# Exploring the interface of a minibinder against a DUF4259 protein

The target is a DUF4259 domain-containing protein from Actinomycetaceae.

Target sequence: MKDALQKVTAEIEHGTAKLGWDRPPALYALVKTSTLLGQPDLPPDIAQQVRAEWDGGDNHLSAILQEQMPEDNIEEMLPRLAWPEDVLGAVVCVERVIVPPEVEQQAPDDEDAAIEFISNHPQRAEVRLVVSALRSGETWSMIRARDFDADETVASGDNLVPQLAELLTASLTPDHD

Starting binder, 63 residues: PEVYFILLSEDGIRFITWEEIEELYEDNFDEFKEFIEDIIEMLSSDSGRRRLLRFRRRRLAQQ

In silico complex, binder last:
Amino acid sequence: MKDALQKVTAEIEHGTAKLGWDRPPALYALVKTSTLLGQPDLPPDIAQQVRAEWDGGDNHLSAILQEQMPEDNIEEMLPRLAWPEDVLGAVVCVERVIVPPEVEQQAPDDEDAAIEFISNHPQRAEVRLVVSALRSGETWSMIRARDFDADETVASGDNLVPQLAELLTASLTPDHD
Amino acid sequence: PEVYFILLSEDGIRFITWEEIEELYEDNFDEFKEFIEDIIEMLSSDSGRRRLLRFRRRRLAQQ
């Protein structure tokens, strides 16, 4: 399942790059491709596309776009999600502005002043984060920087964006009590 | 954490290591590596994570 997670995460990252920057956050459900193709109301043209993309493996995952949302609410929304049982995982794709830690330490305490300081700082970076998780606990993260916007410069790893990975994993964990 | 990069080939997508991408990256590799390591440190630190969340909400792209 880890290889399937890595593959679908990379496919989403690569596909999103073709659409360009300045996009709203996107959320995807991950299902087994075989489960998806077993849906009786799946449109035939969608079924044909899914079969063409399927590698034939029992562990192959298909990503289903749930919604694109206004920026700034994904961290509020993720803790409130519940996924149906046939959803084995999820992927979030979000753009963020970041600065190095030493620059962050120089920012004013006033929030509006800090935003202006960060927004105009020459060391600011714009990144696209694609983070995925399975109910079984595996995660994958991909980071594309706007200043190094090429497929070969995308950084990948198990837990490069731990905050988003934790939120996404929590959304896949059943509530109780 | 271990960091990998994407290599696109005739056989599809493959994840490669710092050592492998260094062999492909002739100029400015040290600048690239420092930039990526800084980004990853930012995304994994507590204060970096807090800053990322706050400033995202203030519509930085509208300025």

All structures and effects described here come from computation, not from experiment.

## 1. L8->F, E10->D and M42->A

Making L8->F, E10->D and M42->A in the binder has little predicted consequence for complex formation, so the starting design remains our reference, the best so far. F8 keeps leucine's contact with target D151 and adds target H14. The short A42 gives up target I98, V99 and P100, retaining only P101, while position 10 has no lasting contact either way. A gain and a loss may be cancelling.

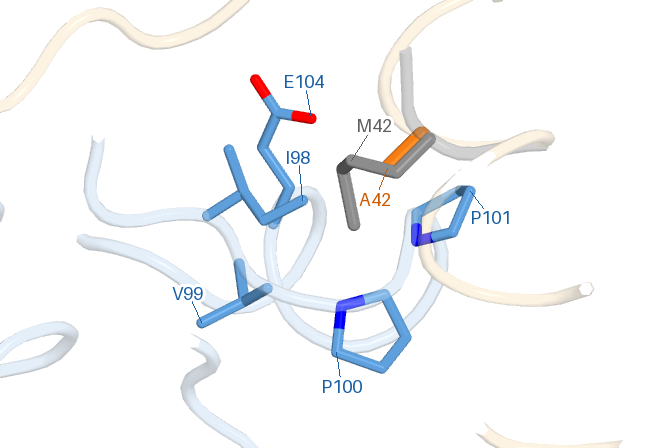
M42->A beside target I98, V99, P100 and P101, with the old side chain gray, the new one orange and target residues blue. Dashes in these pictures mark polar contacts in a single prediction; the description keeps to bonds found in a majority of the models.

## 2. S47->E

The modelled interface after S47->E is about as stable as before. This loop serine grazes target E104, and glutamate extends that faint contact to target P101 and Q105. Elsewhere, binder R49 and R59 form salt bridges with target E166 and D22, respectively, without an overall benefit. The reference stands.

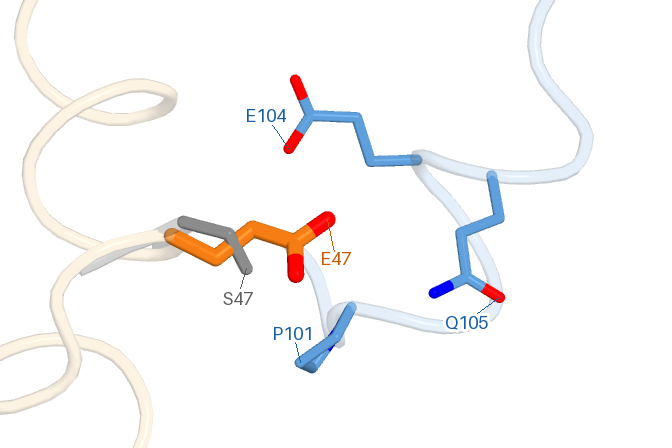
S47->E with target P101, E104 and Q105.

## 3. Y25->F, I40->L and R56->Y

Predicted affinity for the Y25->F, I40->L and R56->Y mutant stays about the same. Y56 still meets target R96, avoiding the pairing of two positive charges, but loses the acidic target D72, which may be an even trade. L40 preserves the contact with target L160, and F25 remains peripheral. None is carried forward.

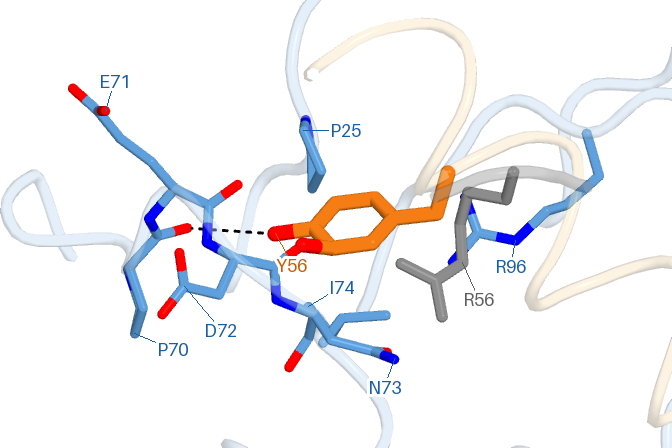
R56->Y near target D72, N73 and R96.

## 4. R51->N, R56->Q and R57->N

Binding after R51->N, R56->Q and R57->N is expected to be much the same. Positions 56 and 57 let go of target D72, Q56 moves from target R96 to N73, and N51 makes only glancing contacts. The binder shifts, with its R50 and R54 forming salt bridges to target E104, so other arginines may compensate. The reference is unchanged.

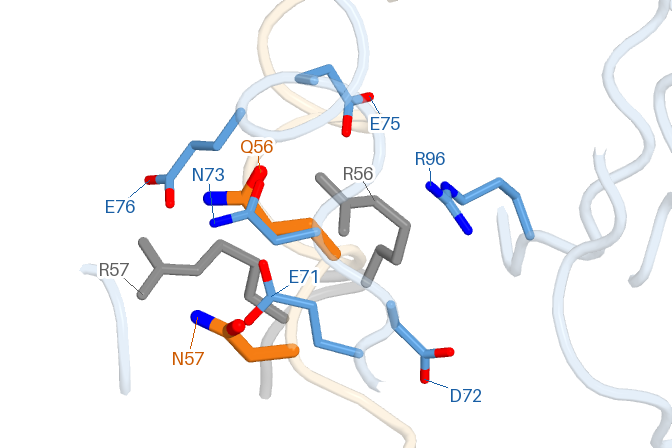
R56->Q and R57->N with target D72, N73 and R96.

## 5. F5->M, I39->K and R58->K

With F5->M, I39->K and R58->K, computed affinity declines from the reference, and the mutant is dropped. It cannot be placed reliably on the target, leaving only the old contacts as a guide. F5 lies along target strand residues T153, V154 and A155, I39 sits among target I98, V127 and I143, and R58 is marginal. Losing the ring or putting a charge in that hydrophobic patch could each be costly.

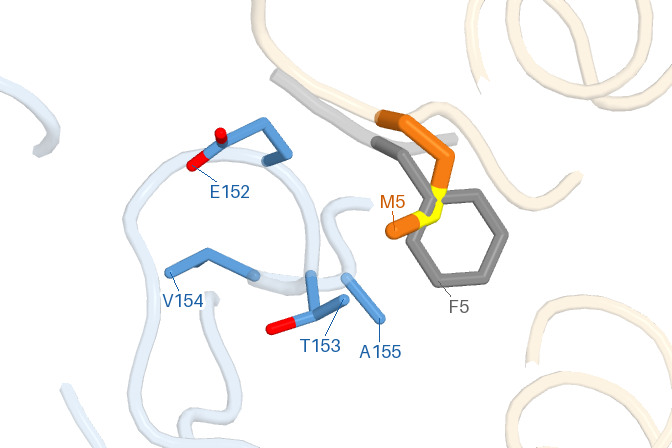
F5->M alongside target E152, T153, V154 and A155.

## 6. E31->D, I40->L and R56->Y

For E31->D, I40->L and R56->Y, the predicted consequence is a loss in complex formation. No dependable bound arrangement emerges, and the reference stays. The last two replacements are tolerated alongside Y25->F in mutant 3, which casts suspicion on D31. E31 has no stable target contact, so contacts offer no explanation, though aspartate's lower helix propensity might unsettle the binder's second helix.

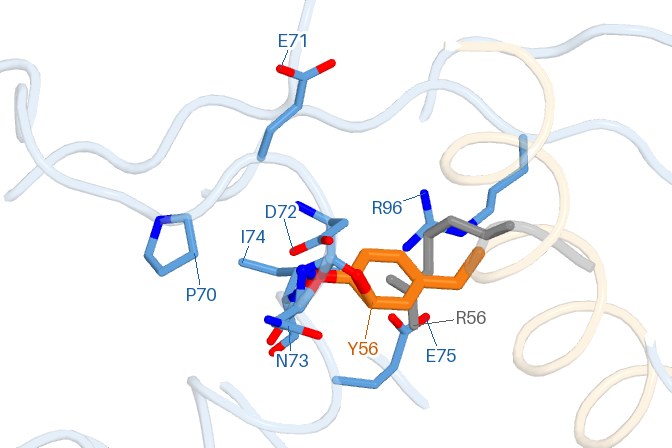
R56->Y amid target D72, E75 and R96.

## 7. F5->H, S47->A and L52->F

The modelled interface after F5->H, S47->A and L52->F is plausibly less stable, and the mutant is set aside. Its position on the target is uncertain. In the reference, S47 and L52 only skim the surface, while F5 covers target T153 to A155. As in mutant 5, losing that phenylalanine is a reasonable suspect, but neither mutant isolates it.

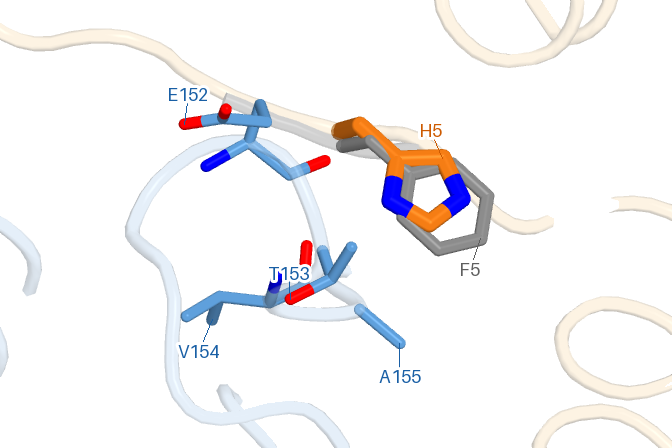
F5->H beside target E152 through A155.

## 8. R57->Y

Predicted affinity for the R57->Y mutant holds about level. The loop arginine rests against target D72, whereas tyrosine just brushes it. A positive charge here therefore seems dispensable, although tyrosine offers no reason to change the reference.

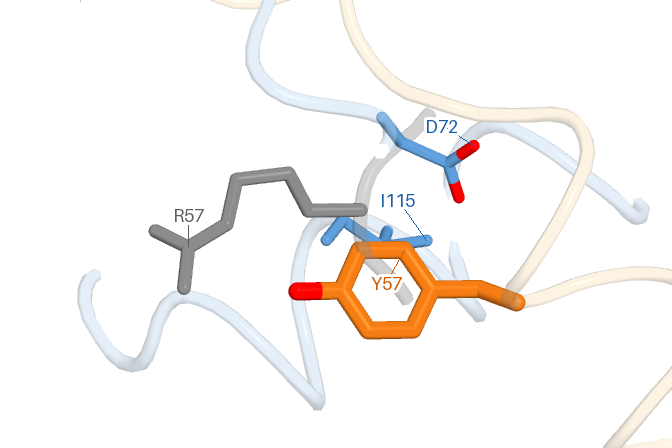
R57->Y with target D72 and I115, the old binder superimposed on the new pose.

## 9. R49->H

Binding after R49->H is predicted to be about the same. R49, in the binder's third helix, has no persistent partner, and histidine only just reaches target Q163. The position appears to contribute little, and the reference keeps its arginine.

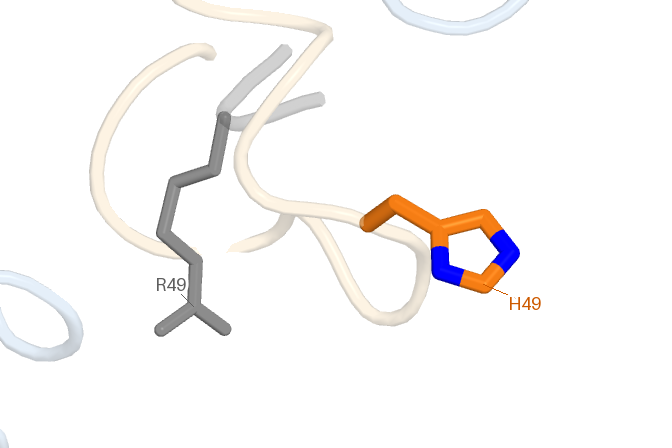
R49->H with the old binder overlaid on the new pose and no target residue near enough to draw.

## 10. F32->M, L43->V and R58->L

With F32->M, L43->V and R58->L, computed affinity shows no real departure from the reference, which is retained. Although the binder shifts, M32 still meets target F148 and T153, and V43 keeps target L129 and I143 while adding V161. L58 loses only faint contacts. Positions 32 and 43, both in the second helix, seem able to accept some other hydrophobic side chains.

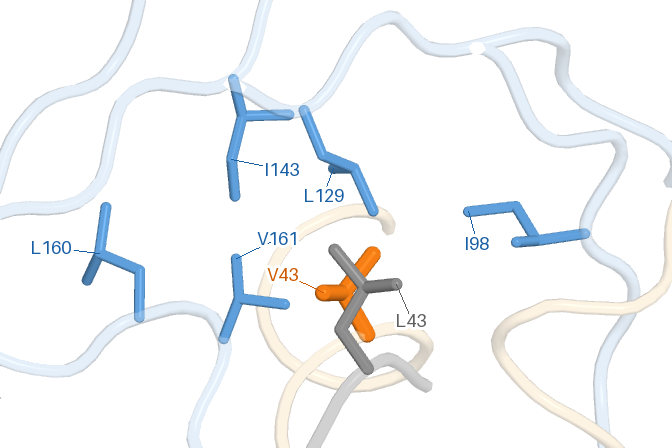
L43->V among target L129, I143 and V161.

## 11. P1->Q, L8->Y and I21->L

Together, P1->Q, L8->Y and I21->L bring a large predicted gain in complex formation, and this mutant becomes the reference. Q1 stays against target L160 and adds a hydrogen bond to the backbone of target N159. Y8, on the first strand, keeps target D151, reaches target H14 and hydrogen bonds to the backbone of target A10. L21, like isoleucine, merely grazes target E152.

Phenylalanine in mutant 1 also reaches target H14, but has no hydroxyl to offer a backbone carbonyl. That makes tyrosine's hydrogen bond an appealing explanation, though the gain belongs to the three replacements jointly.

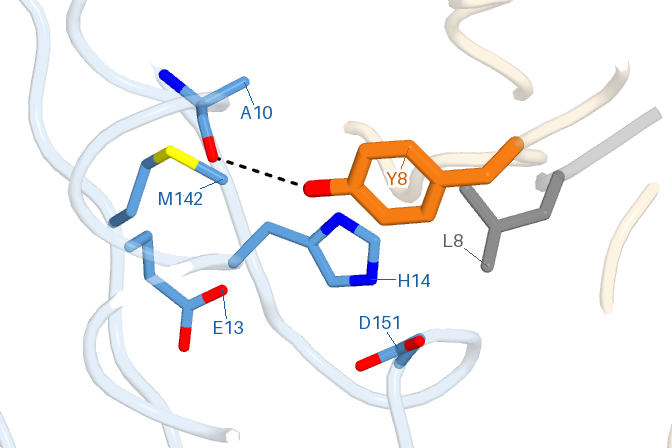
L8->Y with target A10, H14 and D151.

## 12. F32->N

The interface after F32->N is predicted to be far less stable, so F32 stays. Asparagine still neighbours target F148 and T153, but a small polar amide is probably a poor cover for the aromatic target F148. Binder I39 also slips away from target A125. Since methionine is tolerated in mutant 10, position 32 seems to need hydrophobic bulk more than a ring specifically.

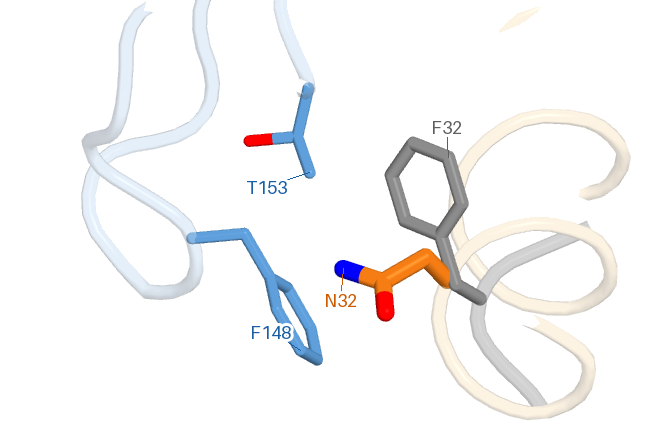
F32->N facing target F148 and T153.

## 13. L60->N

Predicted affinity for the L60->N mutant is essentially unchanged, and the reference holds. Leucine leans on target R23, while asparagine finds no regular partner. This contact near the binder's tail apparently matters little.

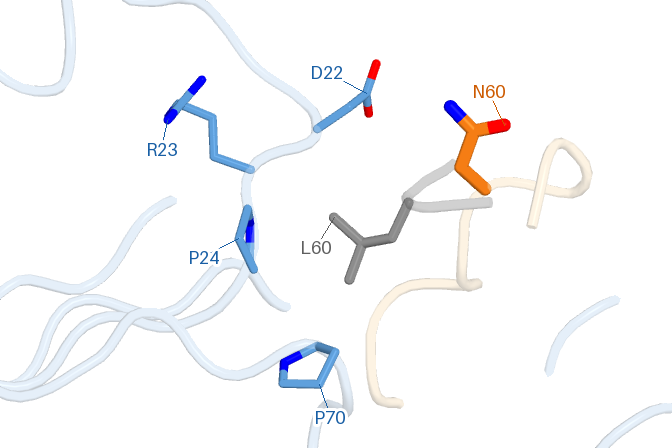
L60->N near target D22, R23 and P24.

## 14. I6->W, F15->V and L43->W

Binding after I6->W, F15->V and L43->W is expected to be weaker, and none is kept. W6 leaves target M142 for Q6 and A10, and V15 loses phenylalanine's hold on target Q6, W140 and S156. W43 retains target L129 and I143 but exchanges I98 for V161. The binder shifts, and its I39 parts from target A125, V127 and I143. Bulky tryptophans may disturb the fit while valine leaves a gap, but their effects cannot be separated.

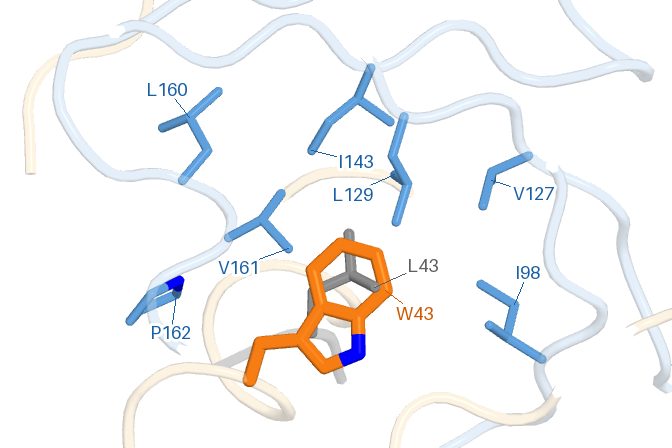
L43->W surrounded by target I98, L129, I143 and V161.

## 15. Q1->E, I6->F and M42->A

With Q1->E, I6->F and M42->A, computed affinity declines steeply, leaving the reference in place. E1 remains beside target N159 but loses the hydrogen bond, perhaps because glutamate lacks glutamine's donor group. F6 still contacts target M142, while A42 largely withdraws from target I98, V99 and P100. M42->A is tolerated in mutant 1, which hints at the other replacements, or the combination, as the cause.

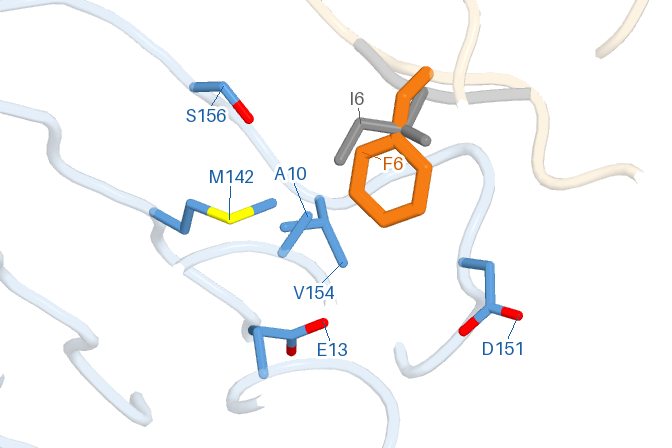
I6->F with target M142, V154 and S156.

## 16. I6->P

The predicted consequence of I6->P is a gain in complex formation, making this mutant the new reference. Proline keeps target M142 and adds target V154. Nearby, binder V3 gains target A155, binder F5 gains target E152, and binder I13 gains target A10, although binder I39 loses target A125 and I143.

Proline often disrupts strands because it has no backbone NH. Here its compact, rigid ring may instead help seat the first strand against the target.

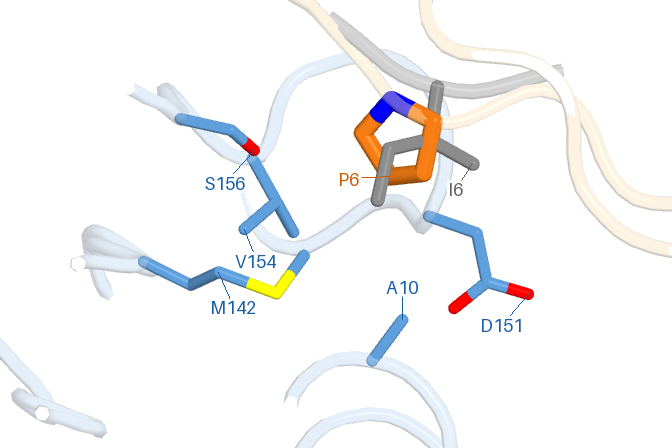
I6->P next to target A10, M142 and V154.

## 17. S44->T

The modelled interface after S44->T is about as stable as before. Serine, late in the second helix, lightly touches target P162 and Q163, while threonine, with its extra methyl, settles against target L160 and P162. Binder F55 and R56 gain contacts too, yet these additions bring no clear advantage, and S44 stays.

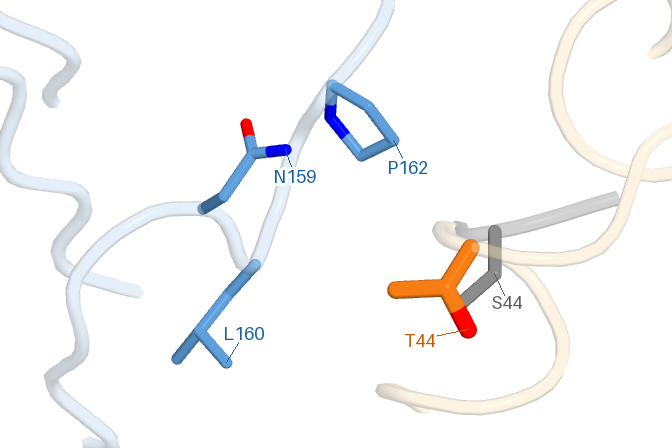
S44->T with target N159, L160 and P162.

## 18. M42->A, S44->T and S47->E

Predicted affinity for the M42->A, S44->T and S47->E mutant stays about the same, so the reference is kept. A42 trades close contact with target I98, V99 and P100 for a light touch on V99 and P101. T44 meets target P162, and E47 has no consistent partner. As in mutant 1, methionine looks less important than its contacts suggest.

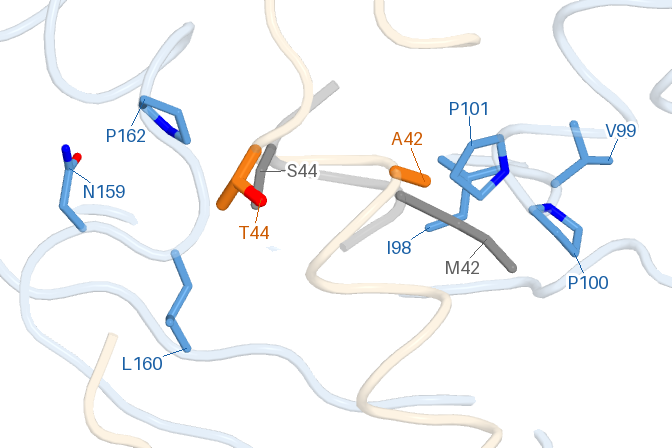
M42->A and S44->T with target I98 through P101, L160 and P162.

## What this target wants from a binder

The best design is mutant 16, which carries P1->Q, I6->P, L8->Y and I21->L. It is predicted to bind far better than the start, with a confidently modelled interface.

Final sequence: QEVYFPLYSEDGIRFITWEELEELYEDNFDEFKEFIEDIIEMLSSDSGRRRLLRFRRRRLAQQ

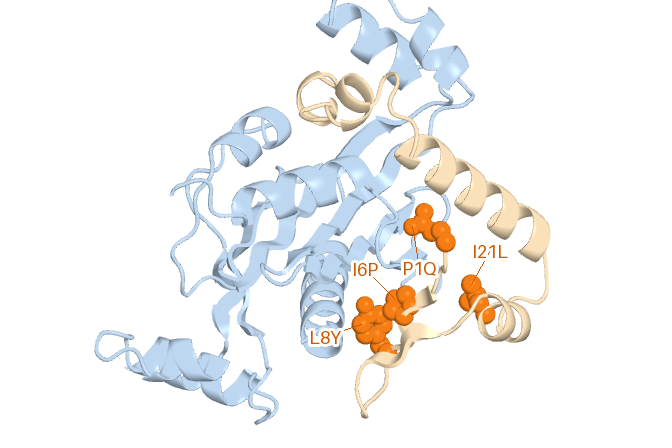
The whole final complex, with the target pale blue, the binder pale orange and side chains that differ from the start as orange spheres.

The predictions favor a binder strand lying along target E152 to S156, with a backbone hydrogen bond between binder Y4 and target S156. The preferred strand has phenylalanine at 5, a compact proline at 6, and tyrosine at 8 reaching the backbone of target A10. Aromatic binder F15 covers target W140. Glutamine at 1 belongs to the favored combination, though its hydrogen bond does not persist in the final model.

They also favor a hydrophobic face on the binder's second helix: a sizeable nonpolar residue at 32 against target F148, and aliphatic residues at 39 and 43 against target I98, V127, L129 and I143. Binder positions 44, 47, 49, 57 and 60 are more forgiving.

The clearest thing to avoid is a small polar side chain at binder position 32. On the less direct evidence of combined replacements, the predictions also discourage losing F5 or F15, large aromatics at 6, tryptophan at 43, lysine at 39, aspartate at 31 and glutamate at 1.